# Designing a minibinder against a Fido domain-containing protein

The target is a Fido domain-containing protein from Verrucomicrobiota.

Target sequence: MKKVWLSEIPWSVVVETNRLLCAPKGAFHGPTSDGFETTKQLWNKRYTSEMELNQAIQLCRECHRLAPFCNFNGNTFVAIIRTIIGNLDLSPDLSVALRSLAGHIVAGISTPEEEKQLLELIDRHIPTRHD

Starting binder: MSDLEEAVVQFYINASIVVQGLLKGRMSKDEAEKMIEEMYEEVKEELKEMAEEMDDEEYYEYLKEQIERAYKSVMDDIKDIPEEGDDD

Here is the predicted structure of the unmutated complex.
Amino acid sequence: MKKVWLSEIPWSVVVETNRLLCAPKGAFHGPTSDGFETTKQLWNKRYTSEMELNQAIQLCRECHRLAPFCNFNGNTFVAIIRTIIGNLDLSPDLSVALRSLAGHIVAGISTPEEEKQLLELIDRHIPTRHD
Amino acid sequence: MSDLEEAVVQFYINASIVVQGLLKGRMSKDEAEKMIEEMYEEVKEELKEMAEEMDDEEYYEYLKEQIERAYKSVMDDIKDIPEEGDDD
Repeated sequence: MKKVWLSEIPWSVVVETNRLLCAPKGAFHGPTSDGFETTKQLWNKRYTSEMELNQAIQLCRECHRLAPFCNFNGNTFVAIIRTIIGNLDLSPDLSVALRSLAGHIVAGISTPEEEKQLLELIDRHIPTRHD
Repeated sequence: MSDLEEAVVQFYINASIVVQGLLKGRMSKDEAEKMIEEMYEEVKEELKEMAEEMDDEEYYEYLKEQIERAYKSVMDDIKDIPEEGDDD
């Protein structure tokens, strides 16, 4: 069996990650009135170590769009997805490429070519859950 | 975000992943604490090396406080985990 497991990331870790990003910049760490509970519920429902990698990337992209925090939403979910990918047992070159592409996608600055390249790399190199 | 700030955030996320491994019964409390302690000492050394290059003592002390807070947070999480190991 060649399944690649993602790291387990509970919502509390996402919240503290945002605080750590806000603190050095003097930015307010706080929930948004409309986005926080919606995003928390989505994360708790969908995030699992059994997700396919692209599903986790798209979840982080959606969570950024939902804006659960007053500041640094993009940076928060970029940091999460880059760490998830960095903990996969991948060759250094593949890890760098996937972290860069996933970071752009989650940040909302990807091109269609980058999104296609991500999917091709995942399909070629990342084993699915089932054989 | 600066390289130092990214290192602090990565330390926290990776330490929290170790806590999840402990919760899943993949290691003992002692093993989890040792892994996190090693990562903490490593990031403290990174901060110290960069502090010798920085001309901002207040920023260095602030980052040192943030990483210590992150460390204590994850070690407190471990303290609350029952010593029975995995629960199948």

All structures and binding effects described here are computed predictions, not measurements.

## The edges of the interface

Binder Arg26 forms a salt bridge with target Glu8. Is changing arginine 26 to lysine positive, negative or null for affinity?

Result: Null, most likely, by prediction. Lysine keeps the bridge, suggesting that either positive side chain serves. The starting design remains the reference, the best design so far, on which each variant is built.

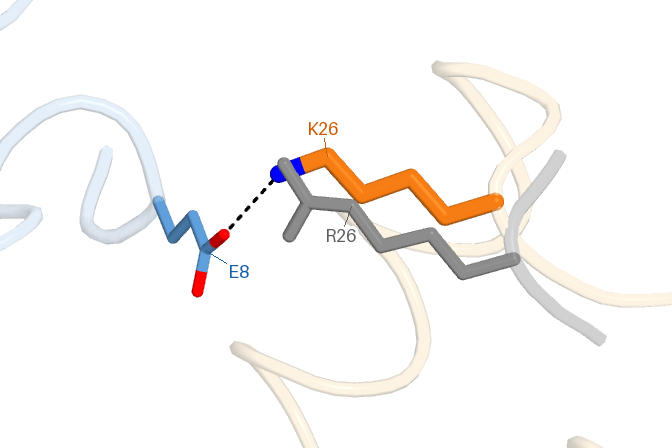
Arginine 26 to lysine near target Glu8, with the old side chain gray, the new one orange and target residues blue. The close-ups each come from a single predicted structure, whose polar contacts are dashed; the text counts only contacts that most of the models share.

Binder Ala70, in helix 3, has no steady target contact. What is alanine 70 to serine likely to do to binding?

Result: It is predicted to enhance it, and this variant becomes the reference. Serine only grazes target Leu20, too little to explain the gain.

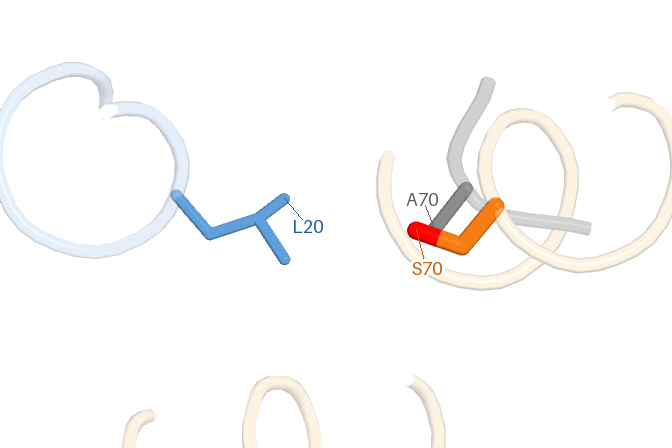
Alanine 70 to serine, with target Leu20.

## Helix 1 and its neighbors

Binder Tyr12 lies against target Val13, Glu16 and Leu20. Binder Lys24 bonds to the target's Ser7 backbone and Glu8, while binder Tyr62 hydrogen-bonds to the target's Ala23 backbone and touches Ala23 and Pro24. Should you prioritize a variant with tyrosine 12 to methionine, lysine 24 to arginine and tyrosine 62 to tryptophan?

Result: No, predicted binding falls. Met12 reaches target Glu16 and Thr17 but misses Val13 and Leu20. Arg24 keeps lysine's bonds, and Trp62 trades the hydrogen bond for contact with target Leu20. Losing the ring at 12 may matter, though no change is isolated.

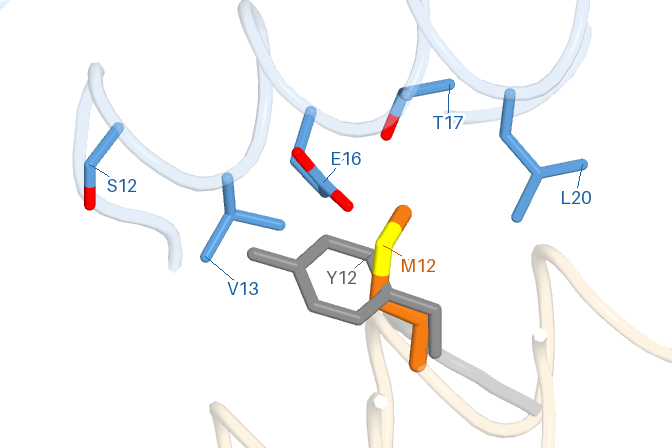
Tyrosine 12 to methionine, with target Val13, Glu16, Thr17 and Leu20.

Binder Gln10 rests on target Thr83, and Tyr12 and Lys24 have the contacts just described. Would glutamine 10 to methionine, tyrosine 12 to valine and lysine 24 to histidine together be a step backward?

Result: Yes, predicted binding worsens greatly. Met10 still meets target Thr83, but Val12 loses target Val13 and His24 has no steady partner. Reduced packing and lost polar bonds could both contribute.

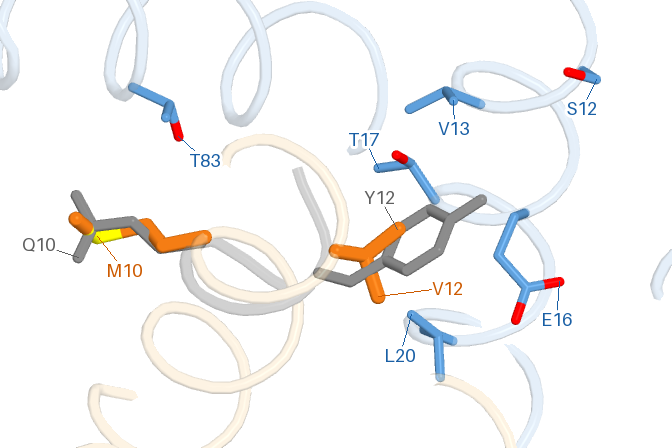
Tyrosine 12 to valine and glutamine 10 to methionine, with target Val13, Glu16, Leu20 and Thr83.

Binder Gln20 lies against target Glu8 and Pro10. Suppose glutamine 20 to leucine were present: would the binder be poorer?

Result: Yes, a poorer one is predicted. Leucine keeps target Glu8 but loses Pro10. A longer, polar side chain probably suits this charged loop better.

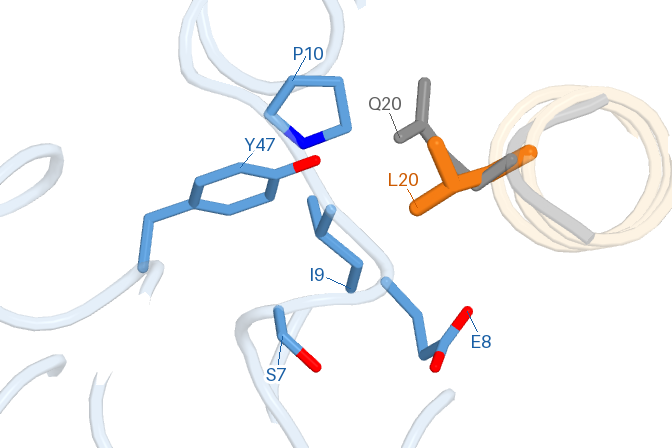
Glutamine 20 to leucine, with target Glu8 and Pro10.

Binder Ser16 touches target Val13, Gln20 spans target Glu8 and Pro10, and Ser70 grazes target Leu20. Is binding preserved with serine 16 to isoleucine, glutamine 20 to tryptophan and serine 70 to aspartate?

Result: No, modelled binding is greatly reduced. Ile16 retains target Val13, but Trp20 loses target Pro10, and Asp70 puts negative charge near target Glu16. Repulsion and poorer fit are plausible causes, but cannot be separated.

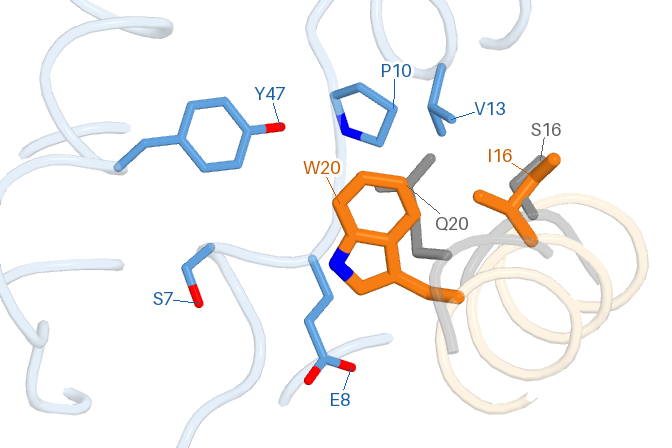
Glutamine 20 to tryptophan and serine 16 to isoleucine, with target Glu8, Pro10 and Val13.

Binder Val9 touches target Leu21, Ile17 touches target Glu8 and Ile9, and Met35 has no steady target contact. How would you rate valine 9 to isoleucine, isoleucine 17 to phenylalanine and methionine 35 to glutamine, taken together?

Result: Strongly negative for predicted affinity. The binder's Ile9 adds target Thr17 and Leu20, Phe17 adds target Trp5, and Gln35 stays off the interface. The added contacts do not explain the loss; crowding or a disturbed binder fold might.

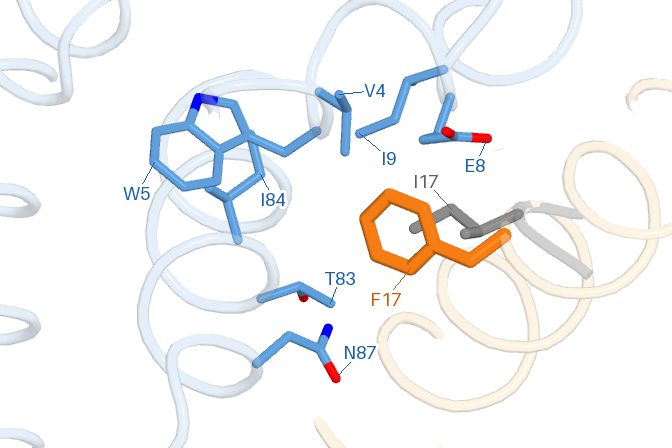
Isoleucine 17 to phenylalanine, with target Trp5, Glu8 and Ile9.

Binder Ile13 nestles against target Ile80 and Thr83. What is isoleucine 13 to tyrosine likely to do to binding?

Result: It is expected to diminish it sharply. Tyrosine hydrogen-bonds to target Ser7 and Asn87 but leaves Ile80. The binder shifts, and its Glu5 loses a salt bridge to target Lys25. The ring is probably too large for this site.

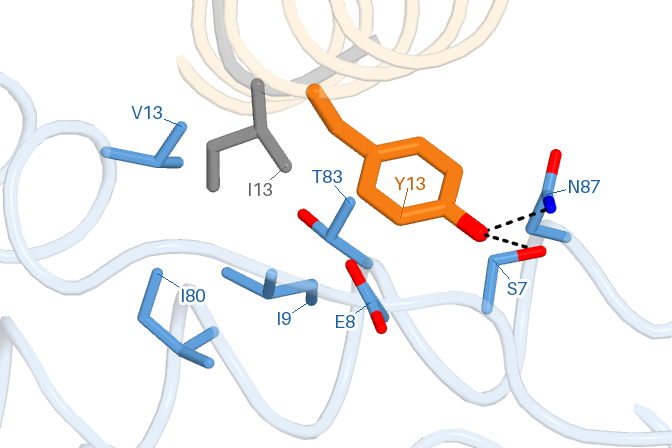
Isoleucine 13 to tyrosine, with target Ser7, Ile80, Thr83 and Asn87.

## Helix 3 and contacts along helix 1

Binder Ser2 and Ile78 have no steady target contacts, while Tyr62 hydrogen-bonds to the target's Ala23 backbone and touches Ala23 and Pro24. Should you prioritize serine 2 to aspartate, tyrosine 62 to isoleucine and isoleucine 78 to valine in combination?

Result: Yes, predicted binding rises, and all three changes enter the reference. Ile62 touches only target Pro24, binder Gln66 gains target Leu20, and Asp2 and Val78 make no steady contact. A smaller residue at 62 may let helix 3 settle better, but no single change can be credited.

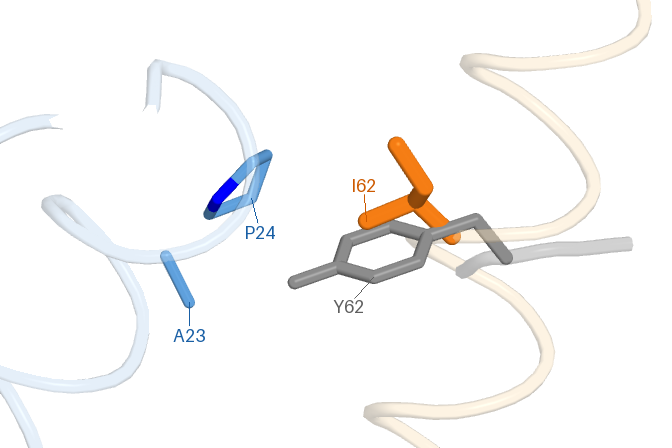
Tyrosine 62 to isoleucine, with target Ala23 and Pro24.

Binder Ser16 sits against target Val13. Would serine 16 to alanine be a step backward?

Result: No, the prediction is more like standing still, and the reference keeps serine. Alanine makes the same contact, so the hydroxyl seems dispensable.

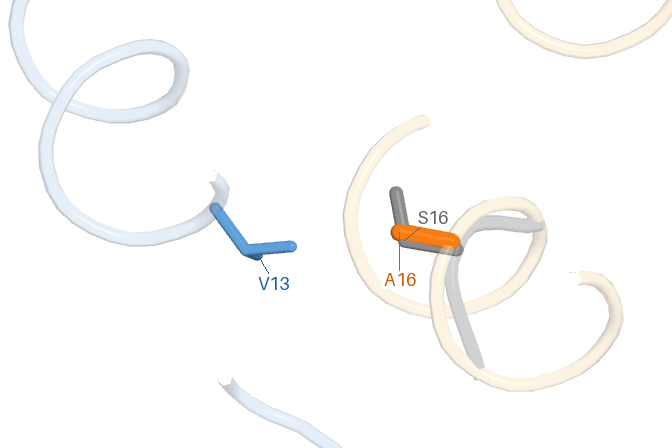
Serine 16 to alanine, with target Val13.

Binder Glu5 touches target Leu21 and pairs with Lys25, Gln10 now only brushes target Thr83, and Arg26 pairs with target Glu8. Suppose glutamate 5 to threonine, glutamine 10 to leucine and arginine 26 to lysine were present: would the binder be poorer?

Result: Yes, it is modelled as poorer. Thr5 hardly reaches its partners, although binder Asp2 takes up a bridge to target Lys25. Leu10 brushes target Thr83, and Lys26 keeps its bridge. Since Lys26 alone was neutral earlier, the other changes are likelier causes.

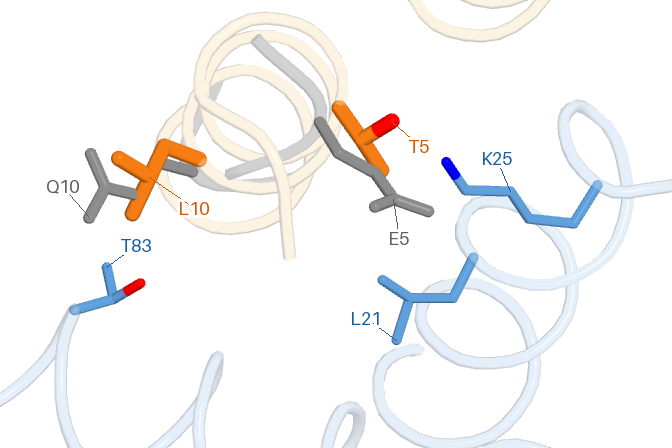
Glutamate 5 to threonine and glutamine 10 to leucine, with target Leu21, Lys25 and Thr83.

Binder Lys24 bonds to target Ser7 and Glu8, Leu63 touches target Pro24, and Gln66 touches target Leu20 and Pro24. Is binding preserved with lysine 24 to arginine, leucine 63 to methionine and glutamine 66 to arginine?

Result: No, predicted binding drops steeply. Arg24 keeps its partners, but Met63 scarcely reaches target Pro24, Arg66 swaps target Leu20 for Ala23, and binder Ile62 loses Pro24. Loosened helix 3 packing may be responsible.

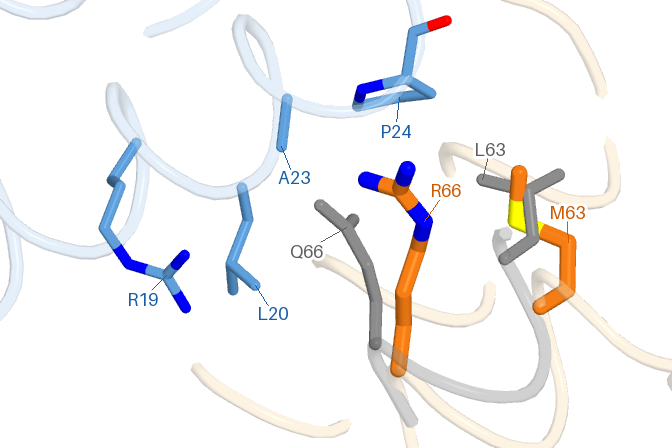
Glutamine 66 to arginine and leucine 63 to methionine, with target Leu20, Ala23 and Pro24.

Binder Gln10 lightly touches target Thr83. Is glutamine 10 to leucine, on its own, positive, negative or null for affinity?

Result: Negative, most likely, by prediction. Leucine merely skims target Ala79 and Thr83, and binder Ile17 loses target Ile9. A hydrophobic side chain may be too exposed here to help, which could also partly explain the earlier loss with Leu10.

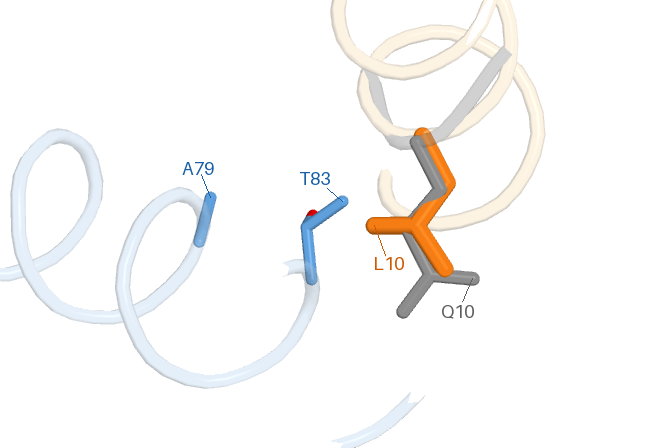
Glutamine 10 to leucine, with target Ala79 and Thr83.

Binder Gly21 has no steady target contact. What is glycine 21 to lysine likely to do to binding?

Result: Likely nothing, according to the prediction, so glycine stays. Lys21 touches target Glu8 while binder Lys24 loses its bridge to that residue, perhaps an even trade.

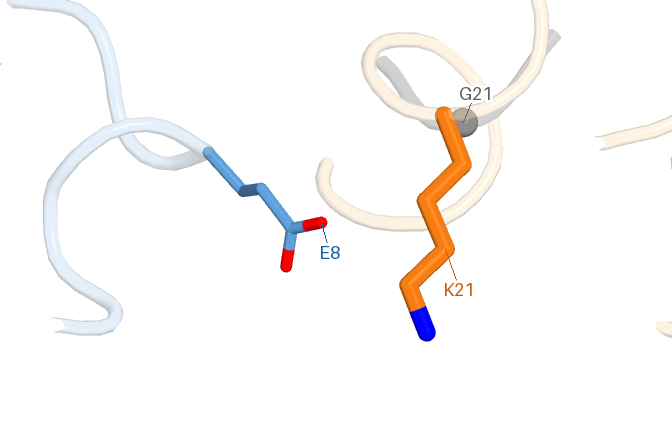
Glycine 21 to lysine, with target Glu8.

Binder Ile13 still rests on target Ile80 and Thr83. Should you prioritize isoleucine 13 to tryptophan?

Result: No, computed binding falls a long way. Tryptophan reaches target Ile9, Val13, Thr83 and Ile84 but, like tyrosine, loses Ile80. Both results suggest that a compact shape matters more here than broad contact.

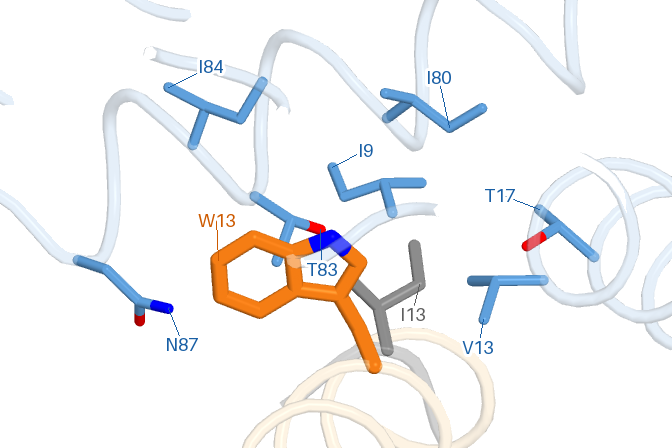
Isoleucine 13 to tryptophan, with target Ile9, Val13, Ile80, Thr83 and Ile84.

Binder Leu63 lies against target Pro24. Would leucine 63 to isoleucine be a step backward?

Result: No, predicted binding is about level, and leucine stays. Isoleucine also meets target Pro24, so either branched side chain appears to fit.

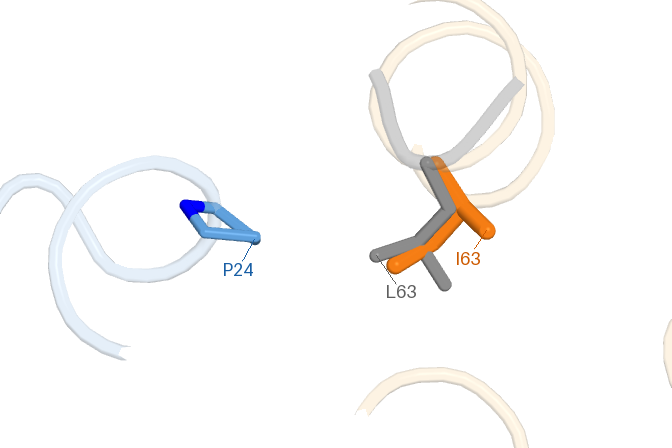
Leucine 63 to isoleucine, with target Pro24.

## The whole interface

The best design carries serine 2 to aspartate, tyrosine 62 to isoleucine, alanine 70 to serine and isoleucine 78 to valine. It is predicted to bind far better than the starting design, with a confidently modelled interface.

Final binder: MDDLEEAVVQFYINASIVVQGLLKGRMSKDEAEKMIEEMYEEVKEELKEMAEEMDDEEYYEILKEQIERSYKSVMDDVKDIPEEGDDD

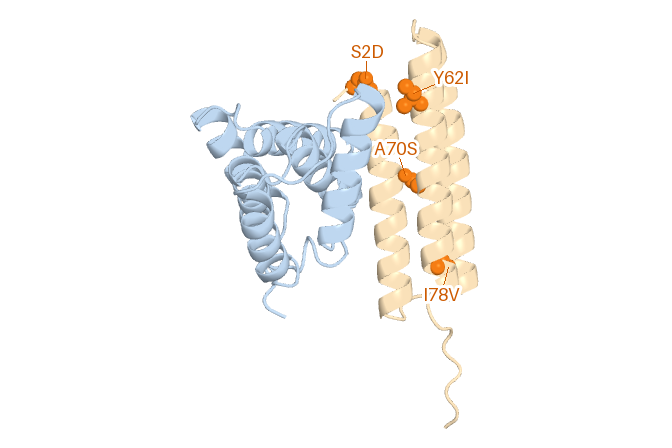
The final complex, with the target pale blue, the binder pale orange and side chains that differ from the start as orange spheres.

On binder helix 1, the predictions favor compact Ile13 against target Ile80 and Thr83, Gln20 across target Glu8 and Pro10, and polar Gln10 near target Thr83. Serine or alanine suits binder position 16. The best design also keeps Tyr12 over target Val13, Glu16 and Leu20, and Val9 and Ile17 against target Leu21 and Ile9 respectively, though these were changed only in combinations.

Complementary charges flank this packing: binder Glu5 and Glu6 meet target Lys25 and Arg82, while binder Lys24 and a positive residue at 26 meet target Glu8. On helix 3, the favored arrangement has Ile62, leucine or isoleucine at 63, and Gln66 around target Pro24, with Ser70 near target Leu20.

The predictions argue against large aromatic rings at binder position 13 and leucine at 10 or 20. More tentatively, they discourage replacing binder Tyr12, enlarging Ile17, loosening the packing around target Pro24, or placing negative charge beside target Glu16.